The starting design was an antibody Fv set against a fungal (Pezizomycotina) protein containing the B1 domain of the phenylalanine-tRNA ligase beta subunit. Every structure and change in binding described here came from computer prediction, with no laboratory measurement.

Target: MPTITVNKADLFKSLGREYTTQEFDELCFEFGIELDEDTTDQDRKEKDGSERPPELKIEIPANRQD

Starting design: VH: QVQLQQSGAELMNPGASVKISCKSTGYPVNQRWMEWVKQRPGHGLEWMGEIFPVLDVTNHNEKFKGKAIFTADASSNTAYMELSSLTSEDSAVYYCARVLGHRSRAMDYWGQGTLVTVSA VL: DVLMTQTPLSLPVSLGDQASISCRSSQTLLDSDGNTYLEWYLQKPGQSPKLLIYKVSNRYSGVPDRVSGSGSGTDFTLKISRVEAEDLGVYYCFQASHGPLTFGGGTKLEIK

Numbering runs sequentially along each chain, and binder residues are marked heavy-chain or light-chain.

The heavy chain made the main contacts. Its CDR-H2 residues Phe52, Val54, Leu55 and Val57 covered a hydrophobic patch formed by the target's Ile4, Leu11, Leu15, Phe31, Ile33, Ile58 and Ile60. Heavy-chain Trp33 lay against target Phe31, and CDR-H3 hydrogen-bonded to target Phe29 and Glu30.

## Round 1: Position 54

Heavy-chain Val54Trp replaced a valine resting on target Leu11 and Leu15. The substitution was predicted to be severely damaging. No reliable pose emerged, so the cause is uncertain, but an indole may be too bulky here.

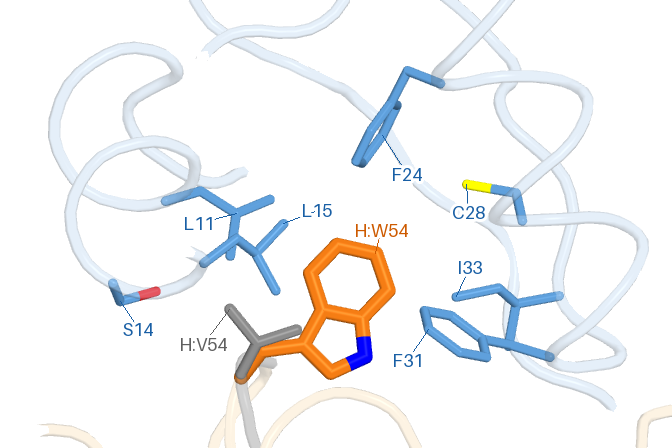
Heavy-chain Val54Trp near target Leu11, Leu15 and Phe31, with the old side chain gray, the new one orange and target residues blue. In every panel, a dashed line is a polar contact in that particular model; the text counts only contacts that most of the models share.

## Round 2: Position 103

Heavy-chain Arg103His changed an arginine that lay along target Phe29 and hydrogen-bonded to the backbone of Phe29 and Glu30. Predicted affinity was lower, and the starting design remained the parent sequence. The complex could not be modelled with confidence; histidine may lack the necessary reach.

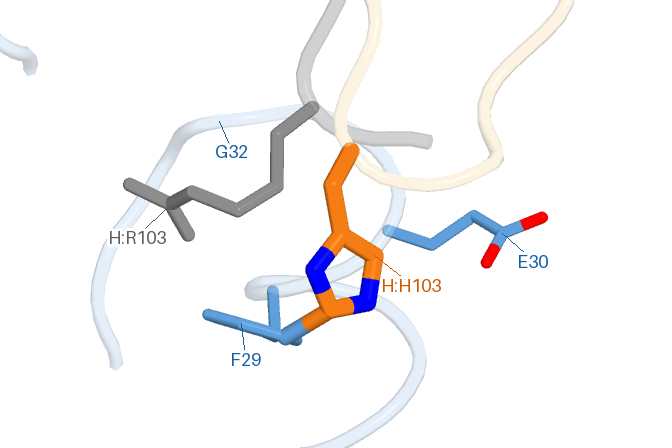
Heavy-chain Arg103His beside target Phe29, Glu30 and Gly32.

## Round 3: Positions 31 and 96

In heavy-chain Gln31Glu/light-chain Ala96Gly, the glutamine had leaned on target Leu15, while the alanine had no consistent contact. The pair was computed to be favorable and entered the parent sequence. The glutamate only grazed target Leu15, Tyr19, Leu27 and Phe31, and the glycine brushed Asn63. Such faint contacts did not explain the gain.

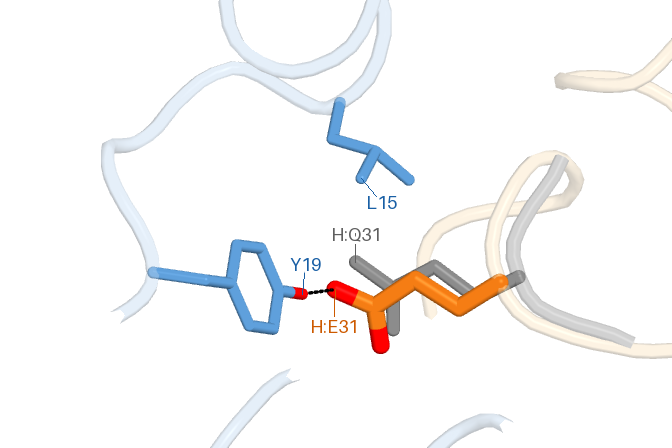
Heavy-chain Gln31Glu near target Leu15 and Tyr19.

## Round 4: Position 105

Heavy-chain Arg105Thr removed an arginine that hydrogen-bonded to the backbone of target Asn63 and lay against Arg64, despite their like charges. The change was predicted to impair binding and was dropped. Threonine scarcely reached target Arg64. The lost bond and packing probably outweighed any relief of repulsion, even though light-chain Gly96 gained a backbone hydrogen bond to target Asn63.

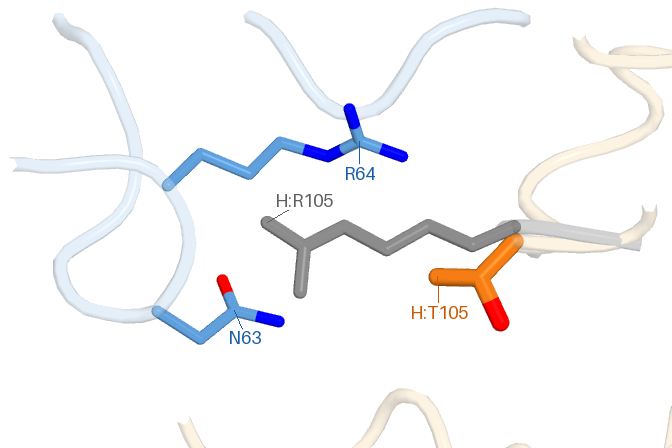
Heavy-chain Arg105Thr beside target Asn63 and Arg64.

## Round 5: Positions 102, 105 and 101

Next came heavy-chain His102Gly/heavy-chain Arg105Thr/light-chain Leu101Phe. The histidine had bonded through its backbone to target Glu30, the arginine had contacted Asn63 and Arg64, and the leucine had no steady partner.

The combination was predicted to stabilize the complex and became the parent sequence. Glycine kept the backbone-to-backbone bond with target Glu30, threonine skimmed Asn63 and Arg64, and phenylalanine settled against Asn63. Since the threonine alone had been unfavorable, the benefit plausibly came from one or both of its companions.

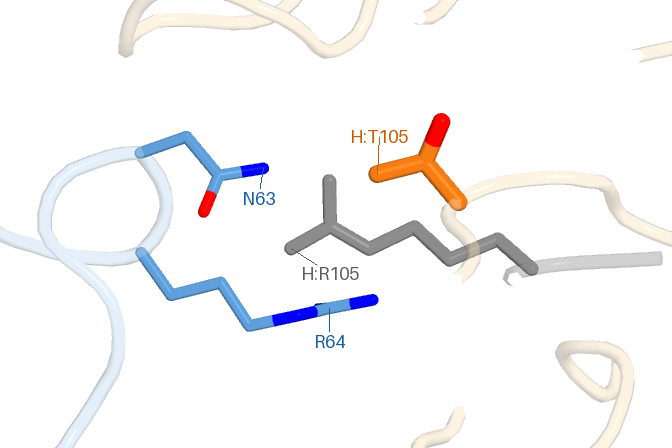
Heavy-chain Arg105Thr with target Asn63 and Arg64.

## Round 6: Position 54

Heavy-chain Val54Leu lengthened a side chain that now rested only on target Leu15. Predicted affinity was higher, and the leucine was kept. It reached target Leu11, Leu15 and Phe31, while heavy-chain Trp33 gained a hydrogen bond to the backbone of target Gly32. An extra carbon apparently filled the hydrophobic patch better, without tryptophan's bulk.

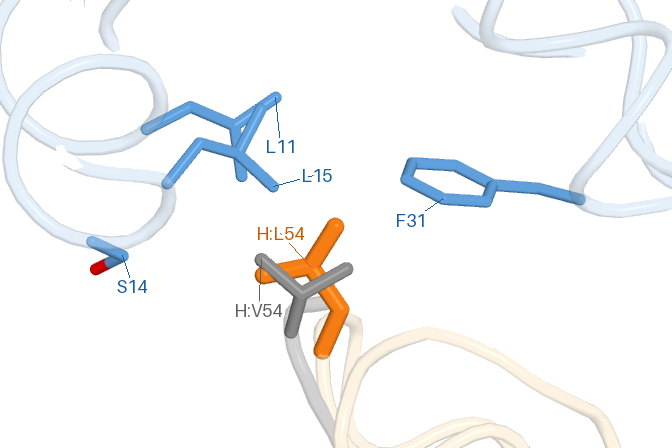
Heavy-chain Val54Leu among target Leu11, Ser14, Leu15 and Phe31.

## Round 7: Positions 54 and 97

Heavy-chain Leu54Gly/light-chain Ser97Tyr altered that leucine, seated on target Leu11, Leu15 and Phe31, and a serine that brushed Asn63. This was computed to be strongly unfavorable and was discarded. The pose shifted, glycine hardly met the patch, and tyrosine still only brushed target Asn63. Lost hydrophobic packing was the likely cause, though a cost from the tyrosine could not be excluded.

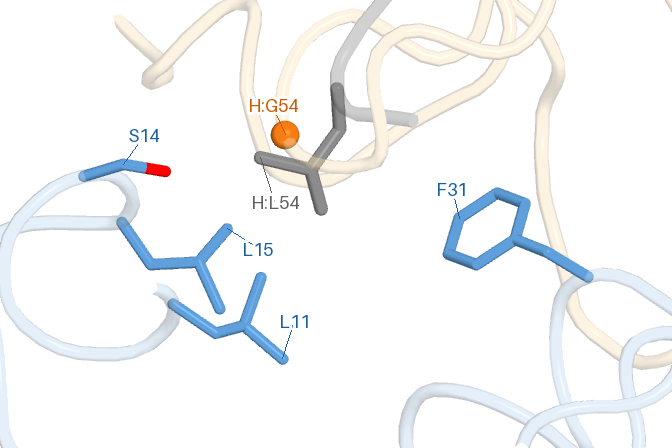
Heavy-chain Leu54Gly facing target Leu11, Ser14, Leu15 and Phe31.

## Round 8: Positions 103 and 96

Before heavy-chain Arg103Lys/light-chain Gly96Lys, the arginine lay against target Phe29, Glu34 and Pro61 and formed a salt bridge with Glu34. The glycine's backbone bonded to target Asn63.

The pair was predicted to destabilize the complex greatly and was set aside. Heavy-chain Lys103 retained only target Phe29. Light-chain Lys96 kept the backbone bond but put positive charge near target Arg64, whose salt bridge with heavy-chain Glu35 disappeared. Either lysine could have been responsible.

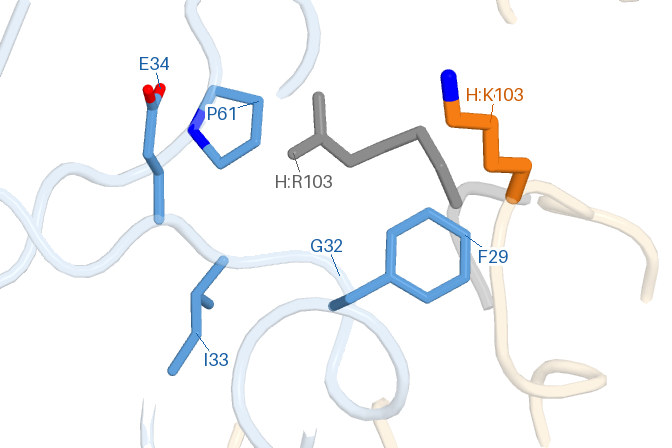
Heavy-chain Arg103Lys near target Phe29, Glu34 and Pro61.

## Round 9: Positions 103, 104 and 31

Heavy-chain Arg103Ile/heavy-chain Ser104Arg/light-chain Asp31Gly changed the same arginine, a serine whose backbone bonded to target Arg64, and an aspartate that grazed Asn63. Predicted affinity fell, leaving the parent sequence unchanged.

Neither isoleucine nor glycine held a steady contact. The new arginine took over the contacts with target Glu34 and Pro61 and kept the bond to Arg64. Moving the charge along the loop seemingly did not make up for what was lost, including the packing on target Phe29.

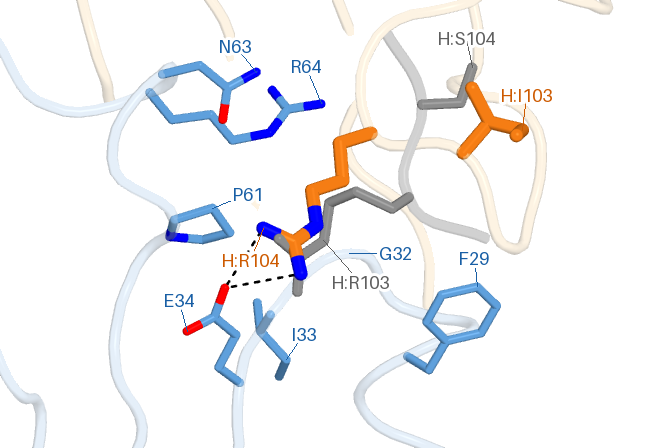
Heavy-chain Arg103Ile/Ser104Arg near target Phe29, Glu34, Pro61 and Arg64.

## Round 10: Position 100

Heavy-chain Leu100Met exchanged a residue with no persistent target contact. It was predicted to be tolerated, with essentially no change, and was not adopted. Methionine found no partner either, as might be expected of a similar side chain away from the target.

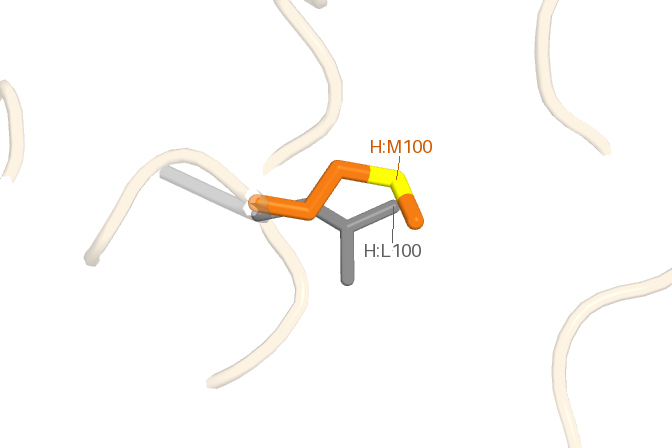
Heavy-chain Leu100Met, with no target residue close enough to be drawn.

## Round 11: Position 105

Heavy-chain Thr105Ile replaced a threonine in light contact with target Asn63 and Arg64. The substitution was computed to be unfavorable, so threonine stayed. Isoleucine touched the same residues just as lightly, and heavy-chain Trp33 lost its bond to target Gly32. This polar corner may prefer a side chain able to hydrogen-bond, though the local contacts did not show why.

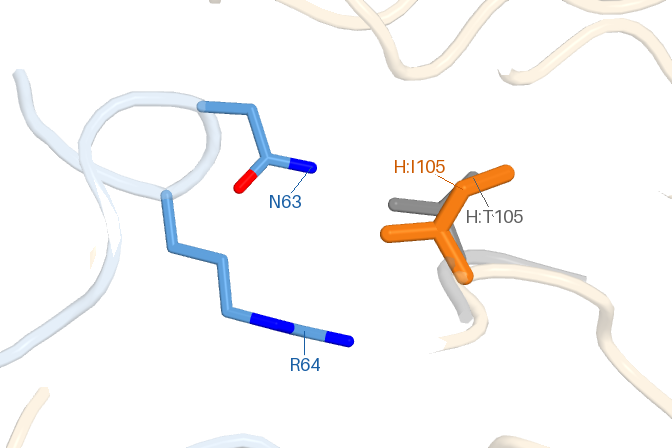
Heavy-chain Thr105Ile next to target Asn63 and Arg64.

## Round 12: Position 50

Heavy-chain Glu50Trp replaced a glutamate that formed a salt bridge with target Arg64. It was predicted to improve binding and joined the parent sequence.

Tryptophan lay against target Arg64 and hydrogen-bonded to its backbone, while heavy-chain Glu35 still paired with its charge. Aromatic rings suit arginine's flat, cationic end, which may explain the gain. Light-chain Tyr37 also came to rest on target Asn63, although heavy-chain Arg103 lost its salt bridge with target Glu34.

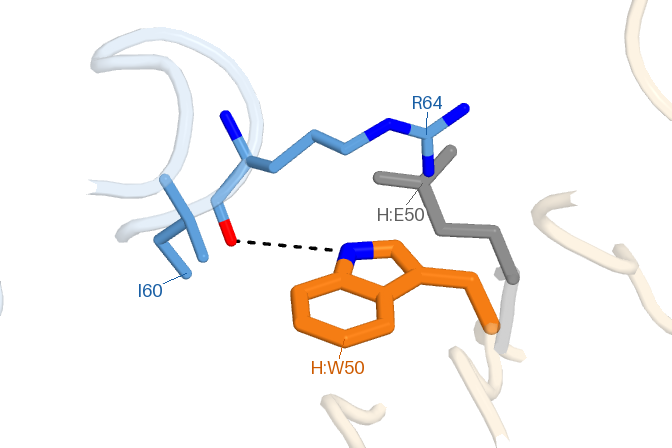
Heavy-chain Glu50Trp beside target Ile60 and Arg64.

## Round 13: Position 101

Light-chain Phe101Leu restored the original residue in place of a ring that contacted target Asn63 and Arg64. Predicted affinity was far lower, and phenylalanine was retained. Leucine made no lasting contact, and the salt bridge from heavy-chain Glu35 to target Arg64 vanished. The ring probably helped hold this target segment in place, which would also fit round 5.

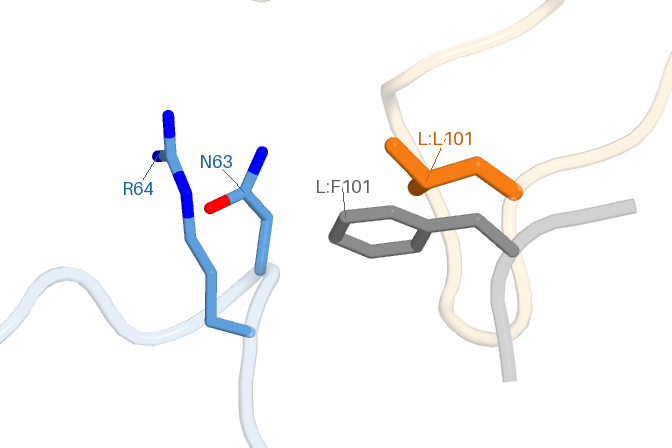
Light-chain Phe101Leu near target Asn63 and Arg64.

## Round 14: Positions 50, 103 and 97

In heavy-chain Trp50Glu/heavy-chain Arg103Phe/light-chain Ser97Leu, the tryptophan had held target Arg64, the arginine had rested on Pro61, and the serine had grazed Asn63. The set was predicted to be highly damaging and was not kept.

Glutamate regained its salt bridge, phenylalanine spread across target Phe29, Gly32, Ile33, Glu34 and Pro61, and leucine stayed peripheral. The contacts gained elsewhere in round 12 disappeared. Losing the tryptophan likely contributed, but the other substitutions may have shared the cost despite the phenylalanine's broad packing.

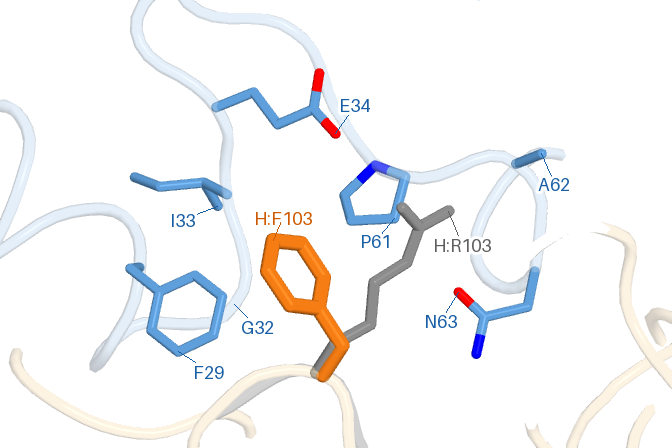
Heavy-chain Arg103Phe among target Phe29, Gly32, Ile33, Glu34 and Pro61.

## Round 15: Positions 33, 102 and 96

Heavy-chain Trp33Arg/heavy-chain Gly102Phe/light-chain Gly96Glu changed a tryptophan that bonded to the backbone of target Phe31 and lay against Ile33, Ile60, Pro61 and Arg64. The glycines had made backbone bonds to target Glu30 and Asn63, respectively.

This was predicted to impair binding severely and was rejected. No dependable pose was found. Replacing a central aromatic with positive charge near target Arg64 was a plausible cause, as was crowding at either glycine.

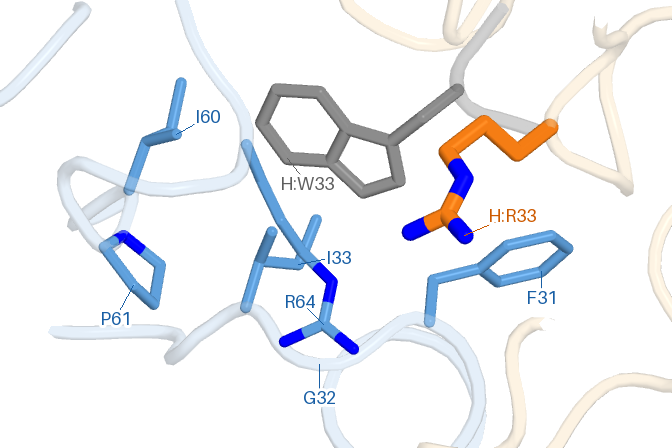
Heavy-chain Trp33Arg near target Phe31, Ile33, Ile60, Pro61 and Arg64.

## What the predictions favored

The best design came from round 12, with a confidently modelled interface and far higher predicted affinity than the start. It carried heavy-chain Gln31Glu/Glu50Trp/Val54Leu/His102Gly/Arg105Thr and light-chain Ala96Gly/Leu101Phe.

Final design: VH: QVQLQQSGAELMNPGASVKISCKSTGYPVNERWMEWVKQRPGHGLEWMGWIFPLLDVTNHNEKFKGKAIFTADASSNTAYMELSSLTSEDSAVYYCARVLGGRSTAMDYWGQGTLVTVSA VL: DVLMTQTPLSLPVSLGDQASISCRSSQTLLDSDGNTYLEWYLQKPGQSPKLLIYKVSNRYSGVPDRVSGSGSGTDFTLKISRVEAEDLGVYYCFQGSHGPFTFGGGTKLEIK

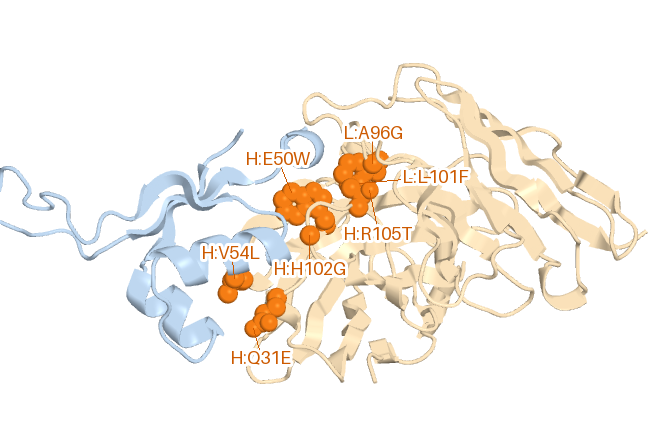
The final complex, with the target pale blue, the binder pale orange and side chains that differ from the start as orange spheres.

On the target's hydrophobic patch, the predictions favored a medium aliphatic side chain at heavy-chain 54, with leucine covering target Leu11, Leu15 and Phe31. Heavy-chain Trp33, Phe52, Leu55 and Val57 supplied the surrounding packing, though none was tested alone.

Around target Asn63 and Arg64, they favored aromatic rings at heavy-chain 50 and light-chain 101, with heavy-chain Glu35 supplying the countercharge. Backbone hydrogen bonds from heavy-chain Gly102 and Ser104 and light-chain Gly96 completed the site, and no design lacking heavy-chain Arg103 matched its parent sequence.

The predictions argued against tryptophan at heavy-chain 54, isoleucine at heavy-chain 105 and leucine at light-chain 101. Less certainly, because other substitutions came with them, they also argued against glycine at heavy-chain 54 and new positive charge beside target Arg64.